The binder covers a surface of the bacterial Ig-like domain-containing protein from Nocardia where helices lie beside a sheet, with loops along the rim. The starting design, a minibinder of 80 residues, meets it mainly through its first helix and first strand. Every structure and binding effect described here comes from prediction, not experiment.

Target: MRLAHGPTGVHDGVPIGYSRDREGAATAAVNTVQALTQAGQGRITMDAVQGALLARDPGPHLRSSMQIGRDRPSGLEVVNLVPAAVSVTAFTPSSARVMVWTVAVSRAAITEGAPVSIVTAWATNTVELVWERGDWKTKDAIGTVGPSPDQVVAPGADSPLTQPLQAGYYTVYVN

Starting binder: DEVLFGEFLNLLAKIHEELRPPVEKVVKKYGDRVKPIIIPLKIRKKGNKFYVKARIYFLIRAEDGREFIKIVDVPFIITN

The predicted pose of the binder on its target:
């Protein structure tokens, strides 16, 4: 294994095999968000994501997201998703909850003359993981739009979002 | 206020569609000398609707070599 927390392998082009710890869960959650975004654009199949990353019995948000992704028309824009921060908000050896804060950069061609317009939008995805078949698998996932960096109001001096990294945790998610 | 993955991608696509007319108007004038950058300043979800206030930054190089930024704010509603 070249990475301490994964991935250690690939299933149908999708990275798999994350360590059974907080760091492996965080990495698996980021990979899930990336894979669902790629599948929603038709760059990989939703079946590949399901076989590689999803729990046997996915929750209701994930089932709905898979259906929407399968039904999406391909390809008017190209979306790249950039993880900005990650926080493991709950952890046991058999389950984890991970919040992934991302910015999406969406590029679409304007008709003839071909300048590209760019949309940037921030989202936070909450990923519920279970340990299944020797790996972290996604049981459910749901997002909210934002916050953008300008909307990350200092929620108070005692907020995890404003505390420094003296404890070695990420500034966005340390609880 | 929850958003499914496919809904978020649909939102991004619909933002492009909604802003095409004001973007095309400026692109027609400046051609490849303009770069339109769209930032949704505010997005609120209520039911199946997204209430969006977007800002378009047009980064423009005029034919005489001057460089400037034109800003257009566009509020709109997207139904998913």
């Amino acid at each position: 294994m070249r990475l301490a927390h994964g991935p250690t392998g690939v299933h149908d082009g999708v990275p798999i095999g994350y360590s059974r710890d907080r760091e492996g869960a965080a990495t698996a959650a980021v990979n899930t968000v990336q894979a669902l975004t790629q599948a929603g654009q038709g760059r990989i199949t939703m079946d590949a994501v399901q076989g590689a990353l999803l729990a046997r019995d996915p929750g209701p948000h994930l089932r709905s997201s898979m259906q929407i992704g399968r039904d999406r028309p391909s390809g008017l824009e190209v979306v790249n998703l950039v993880p900005a921060a990650v926080s493991v908000t709950a952890f046991t050896p058999s389950s984890a909850r991970v919040m992934v804060w991302t910015v999406a950069v969406s590029r679409a061609a304007i008709t003839e003359g071909a300048p590209v317009s760019i949309v940037t939008a921030w989202a936070t995805n909450t990923v519920e993981l279970v340990w299944e078949r020797g790996d972290w698998k996604t049981k459910d996932a749901i997002g909210t739009v934002g916050p953008s960096p300008d909307q990350v109001v200092a929620p108070g001096a005692d907020s995890p979002l404003t505390q420094p990294l003296q404890a070695g945790y990420y500034t966005v998610y340390v609880n | 206020d929850e958003v499914l993955f496919g809904e978020f991608l649909n939102l991004l696509a619909k933002i492009h569609e909604e802003l095409r007319p004001p973007v095309e108007k400026v692109v027609k004038k400046y051609g490849d000398r303009v770069k339109p950058i769209i930032i949704p300043l505010k997005i609120r979800k209520k039911g199946n609707k997204f209430y969006v206030k977007a800002r378009i930054y047009f980064l423009i190089r005029a034919e005489d070599g001057r460089e400037f930024i034109k800003i257009v704010d566009v509020p709109f509603i997207i139904t998913n």

Each variant is compared with the parent, the best design so far. Edited residues belong to the binder, and the residues they touch belong to the target.

## I15F/R20N

What happens when helix residues Ile15, against target Val119, and Arg20, grazing the loop around Ile110, become Phe and Asn? Predicted binding is reduced. Phe15 still meets Val119, while Asn20 only brushes Ile110, perhaps being too short to follow the loop.

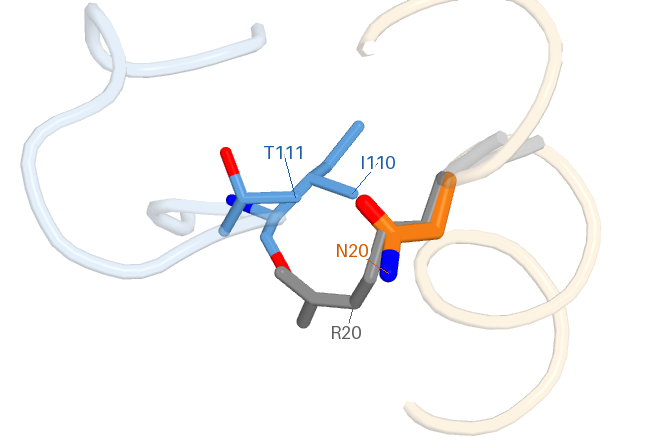
R20N near Ile110 and Thr111, with the old binder overlaid on the new pose: old side chain gray, new one orange, target residues blue. The close-ups each come from a single predicted structure, whose polar contacts are dashed; the text follows the consensus of the predictions, so the two can differ.

## L12E/I15P

Can Glu and Pro replace Leu12, which rests on target Val79 and Ser106, and Ile15, on Val119? The pair is predicted to be strongly deleterious, and no reliable pose emerges. Proline may disrupt the helix, and glutamate may be costly to bury.

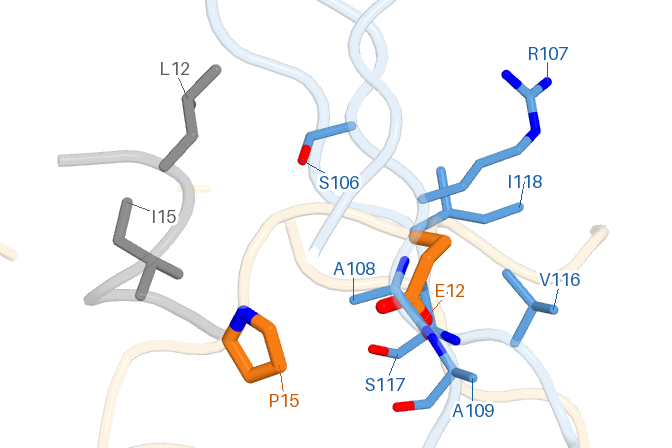
L12E/I15P overlaid on the parent's pose, near target Ser106 to Ala109 and Val116 to Ile118.

## F5W/L9Y

In the helix, Phe5 contacts target Val33, Leu36 and Asn125, and Leu9 contacts Gly40, Arg72 and Val79. Is there room for larger side chains? The variant ranks far worse. Trp5 shifts toward Thr37 and Met46, Tyr9 adds Gln41, and binder Phe8 loses Val145, suggesting that the combined bulk unsettles the helix.

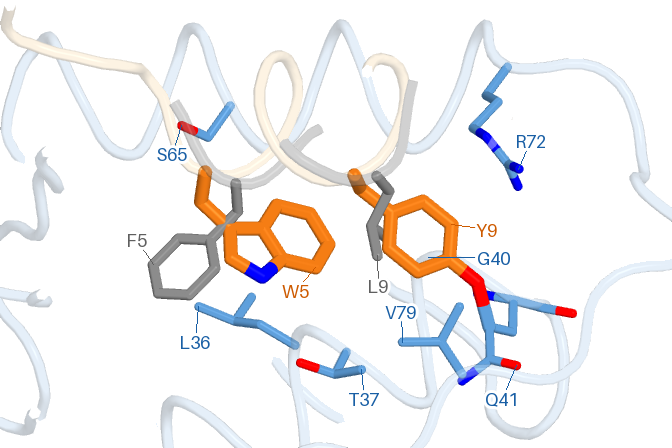
F5W/L9Y with target Leu36, Thr37, Gln41, Arg72 and Val79.

## V23S/I39L

What if Val23, a helix residue against target Ile110, becomes Ser, and Ile39, a strand residue skimming Thr120, becomes Leu? Predicted binding is greatly reduced, and the binder's placement is uncertain. Serine offers less nonpolar surface and leucine favors strands less, so either could contribute.

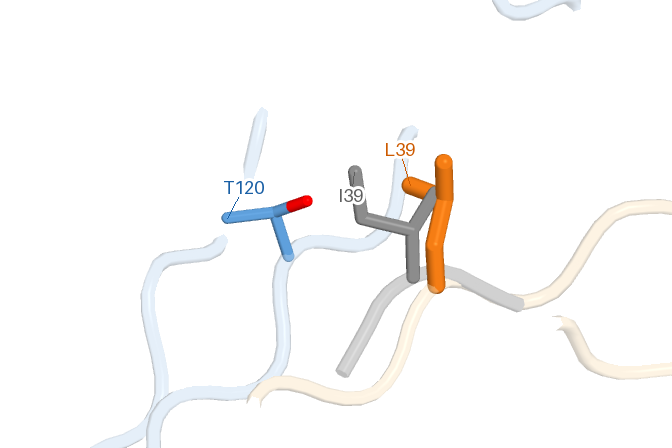
I39L beside target Thr120, overlaid on the parent's pose.

## D1Y/E17D

Terminal Asp1 only skirts target Gly143 and Thr144, and Glu17 in the helix has no stable partner. Does changing them matter? The edits are predicted to be strongly deleterious. Tyr1 remains peripheral and Asp17 stays clear of the target. The binder's strand loses some packing, but the contacts hardly explain so large a drop.

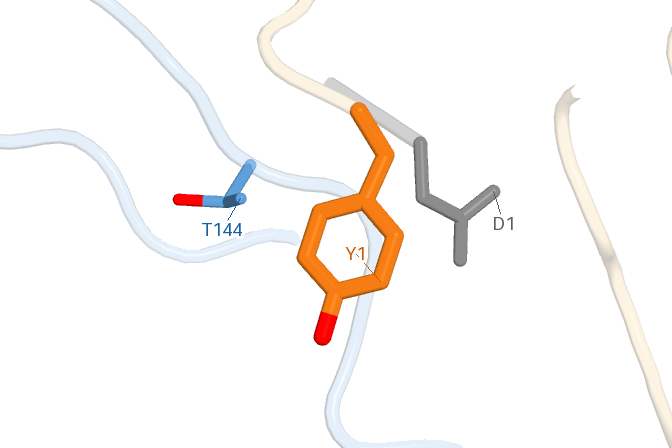
D1Y next to target Thr144.

## F5W/N10A

How does Trp fare at the Phe5 site when Asn10, hydrogen-bonded to target Arg72, also becomes Ala? This variant ranks worse. Trp5 keeps the old partners, adds Leu81 and hydrogen-bonds to Thr37, but Ala10 cannot bond to Arg72. That loss or the larger ring may be responsible.

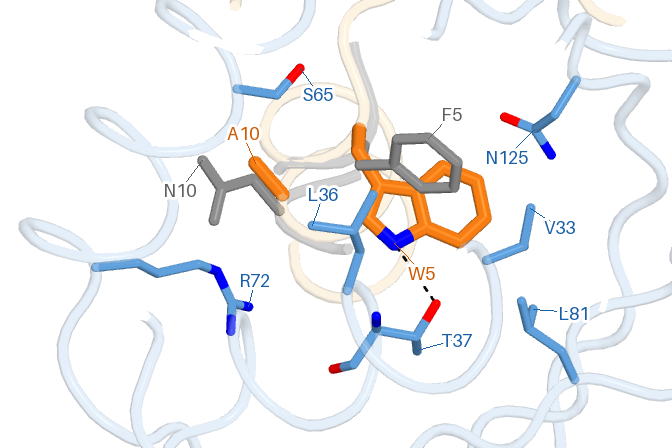
F5W/N10A with target Val33, Leu36, Thr37, Arg72, Leu81 and Asn125.

## L9D/R20M

Leu9 lies against target Arg72 and Val79, and Arg20 lightly meets the Ile110 loop. Do Asp and Met suit these places? Predicted binding is reduced. Asp9 forms a salt bridge with Arg72 and Met20 rests on Ile110, but these gains may not repay the lost packing on Gly40 and Val79.

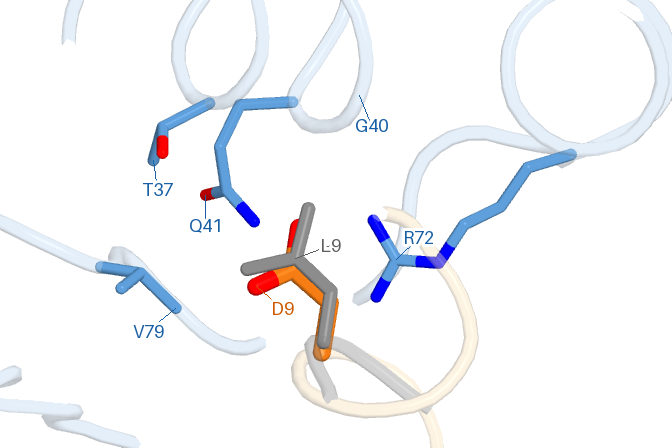
L9D among target Gly40, Arg72 and Val79.

## L4H/L9S

Can polar residues stand in for Leu9 and for Leu4, which precedes the helix and covers target His61, Ser64, Ile68 and Ile142? The variant ranks far worse and yields no trustworthy pose. Removing both leucines probably weakens the nonpolar anchoring at this end.

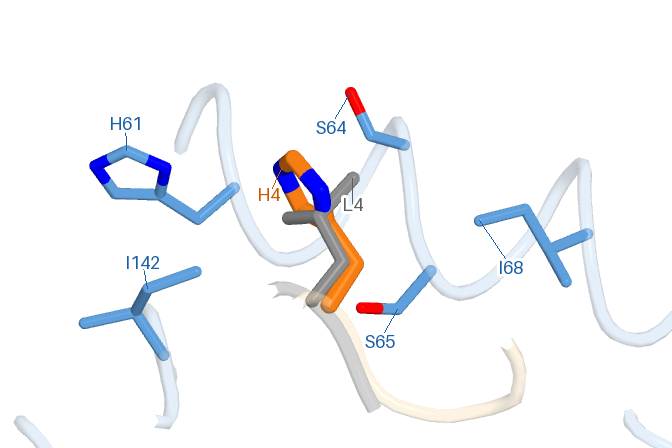
L4H with target His61, Ser64, Ile68 and Ile142.

## V3I/G6Y

Val3, in the opening loop, pairs its backbone with target Gly143, while Gly6 in the helix scarcely reaches Ile68 and Arg72. What does added bulk do? Predicted binding is improved, and this variant becomes the parent. Ile3 keeps the pairing and lies along Gly143 to Val145. Tyr6 settles among Leu36, Gly40, Met46, Ile68 and Gly69, hydrogen-bonding to the backbone of Leu36. It appears to fill space that glycine left empty, though Ile3 may share the credit.

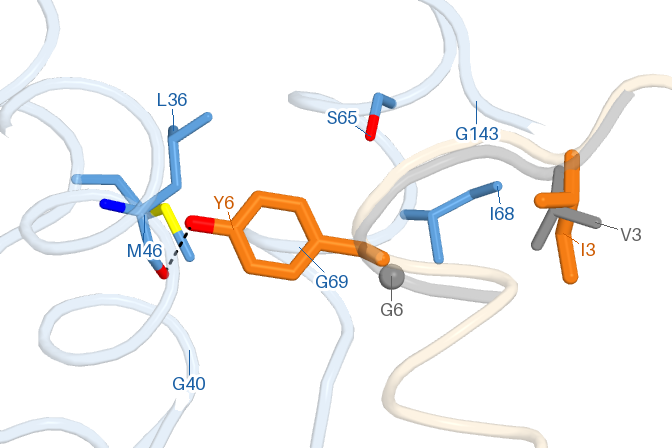
V3I/G6Y with target Leu36, Gly40, Met46, Ile68, Gly69 and Gly143.

## F5K/N10S

Phe5 now sits on target Leu36, Thr37 and Leu81, and Asn10 still bonds to Arg72. What follows from Lys and Ser here? Predicted binding is sharply reduced. Lys5 hydrogen-bonds to Thr37 and Asn125 but loses Leu81, and Ser10 only grazes Arg72. A charge in this largely nonpolar pocket is a plausible cost.

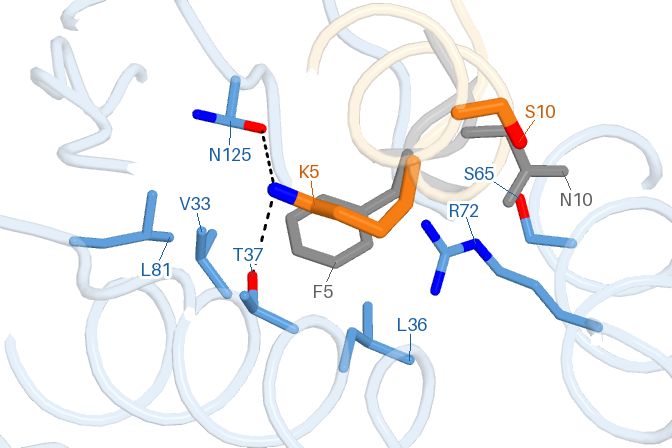
F5K/N10S with target Leu36, Thr37, Arg72, Leu81 and Asn125.

## L9F/I38T

In this parent, Leu9 leans on target Arg72, while Ile38 pairs its backbone with Ile118 and Thr120 and covers Val119. How do Phe and Thr compare? The pair is predicted to be beneficial and is carried forward. Phe9 reaches Thr37, Val79 and Leu81, a good match for a nonpolar ring. Thr38 is left with little contact, as the binder's strand shifts register and Ile37 and Ile39 take over the pairing. Either change could underlie the gain.

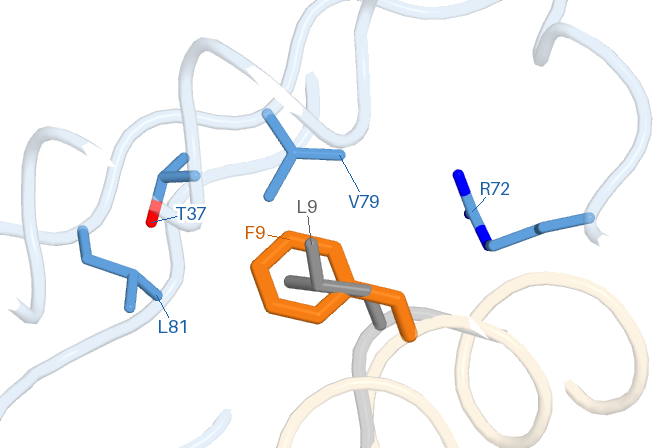
L9F with target Thr37, Arg72, Val79 and Leu81.

## F9Q/I43W

What if Phe9 gives up that site to Gln, and Ile43, a strand residue on target Val145, grows to Trp? The variant ranks worse. Trp43 adds Ala121 and a hydrogen bond to the Trp122 backbone, but Gln9 loses Thr37 and Leu81, which may matter more.

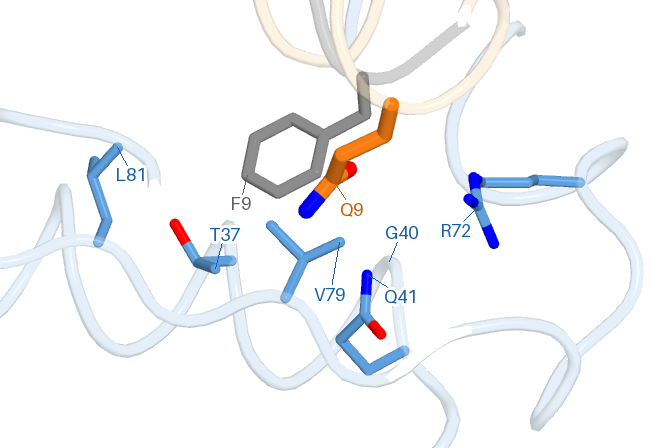
F9Q with target Thr37, Arg72, Val79 and Leu81.

## R20M/I43V

Arg20 now hydrogen-bonds to the backbone of target Ile110, and Ile43 touches Val145. Can Met and Val do the same work? Predicted binding is reduced. Both keep their partners, but Met20 offers packing without the hydrogen bond, and the smaller Val43 probably buries less surface.

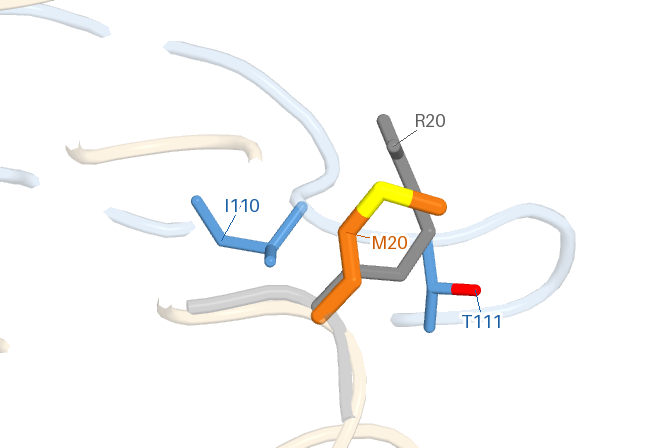
R20M beside target Ile110 and Thr111.

## F9D/P40N

How does the design respond to Asp in place of Phe9, on target Thr37, Val79 and Leu81, with Asn replacing Pro40, a strand residue just reaching Thr120? The edits are predicted to be deleterious. Asn40 gains a hydrogen bond to Thr120, but Asp9 retains only Val79, again suggesting that this site prefers a nonpolar group.

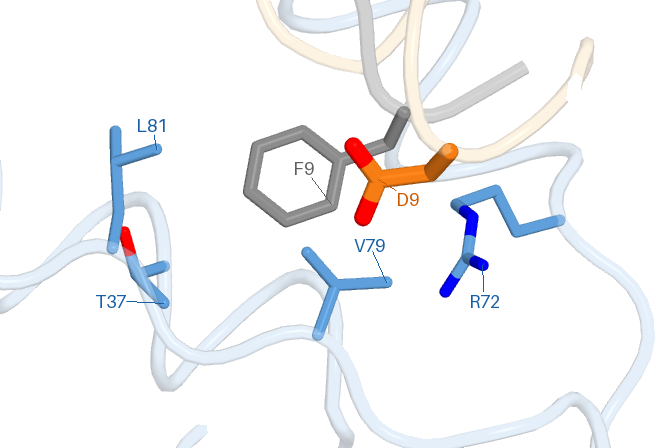
F9D with target Thr37, Arg72, Val79 and Leu81.

## D1E/L12R

Asp1 skirts target Gly143 and Thr144, and Leu12 now sits loosely over Val79, Ala104 and Ala121. Is there a place for Glu and Arg? This variant ranks far worse. Glu1 stays peripheral. Arg12 forms a salt bridge with Glu77 but also approaches Arg72, so repulsion and the burial of charge may outweigh the attraction.

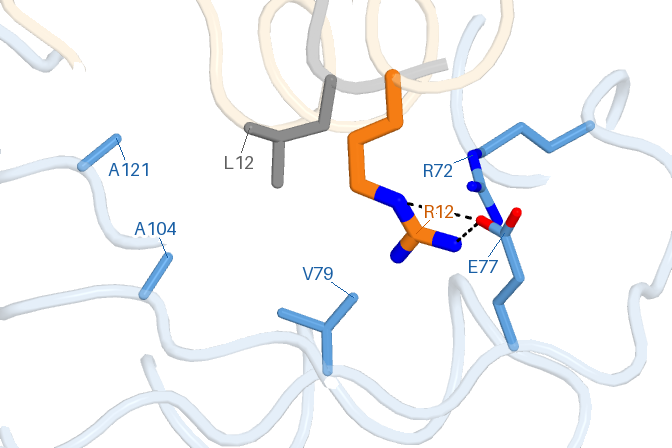
L12R with target Arg72, Glu77, Val79, Ala104 and Ala121.

## L19A/F50M

Leu19 in the helix brushes target Ile110 and Val119, and Phe50 in the second strand brushes Val145. Can they become Ala and Met? Predicted binding is greatly reduced. Neither replacement keeps a lasting contact. Such small losses explain little, and the original residues may instead support the binder's own fold.

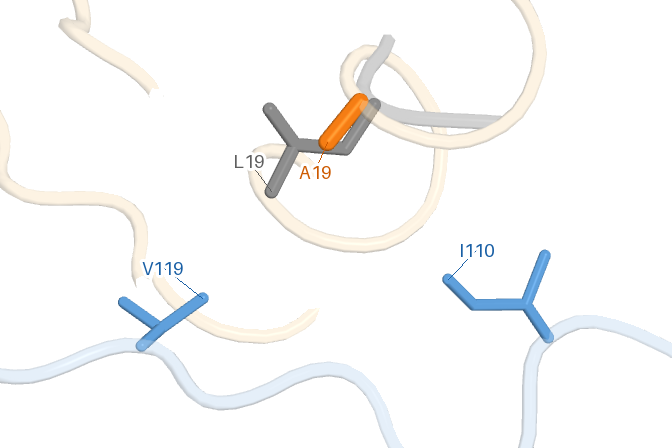
L19A near target Ile110 and Val119.

## N10Y/I39S

Asn10 bonds to target Arg72, while Ile39 pairs with the target strand and covers Val119. What do Tyr and Ser bring? The variant ranks worse. Tyr10 trades the hydrogen bond for packing on Ile68 and Arg72, and Ser39 keeps the backbone pairing but leaves Val119. Either loss could account for the result.

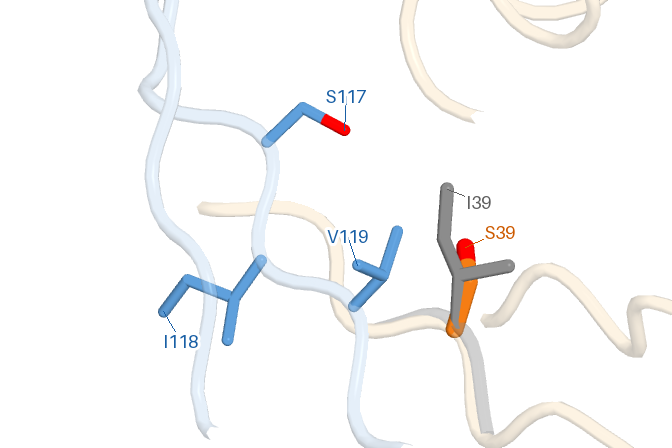
I39S alongside target Ser117, Ile118 and Val119.

## What the target wants

The best design carries V3I/G6Y/L9F/I38T. It ranks far better than the start, and its interface is predicted with confidence.

Final binder: DEILFYEFFNLLAKIHEELRPPVEKVVKKYGDRVKPITIPLKIRKKGNKFYVKARIYFLIRAEDGREFIKIVDVPFIITN

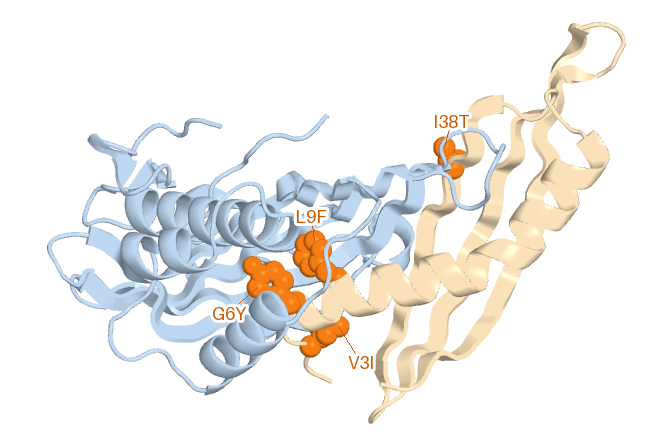
The whole final complex, target pale blue and binder pale orange, with side chains that differ from the start as orange spheres.

Because the edits come in pairs, preferences at single positions remain inferences. The predictions favor an aromatic cluster early in the binder's helix: Phe5 on target Val33, Leu36 and Leu81, Tyr6 between the target's helices, Phe8 over Ala104, Ala121 and Ala123, and Phe9 on Val79 and Leu81. Nonpolar Ile3 and Leu4 extend this patch.

Along the rim, they favor keeping binder Asn10 and Arg20, which hydrogen-bond to target Arg72 and the Ile110 backbone. In the binder's strand, Ile37, Ile39 and Leu41 combine nonpolar packing with backbone pairing to target Ile118 and Thr120, and Ile43 covers Val145.

The predictions argue against charged or polar replacements at binder positions 4, 5, 9 and 12, even where a salt bridge forms. They also disfavor variants with Trp at 5, Pro within the helix, or trimmed side chains at 19, 23, 39 and 43.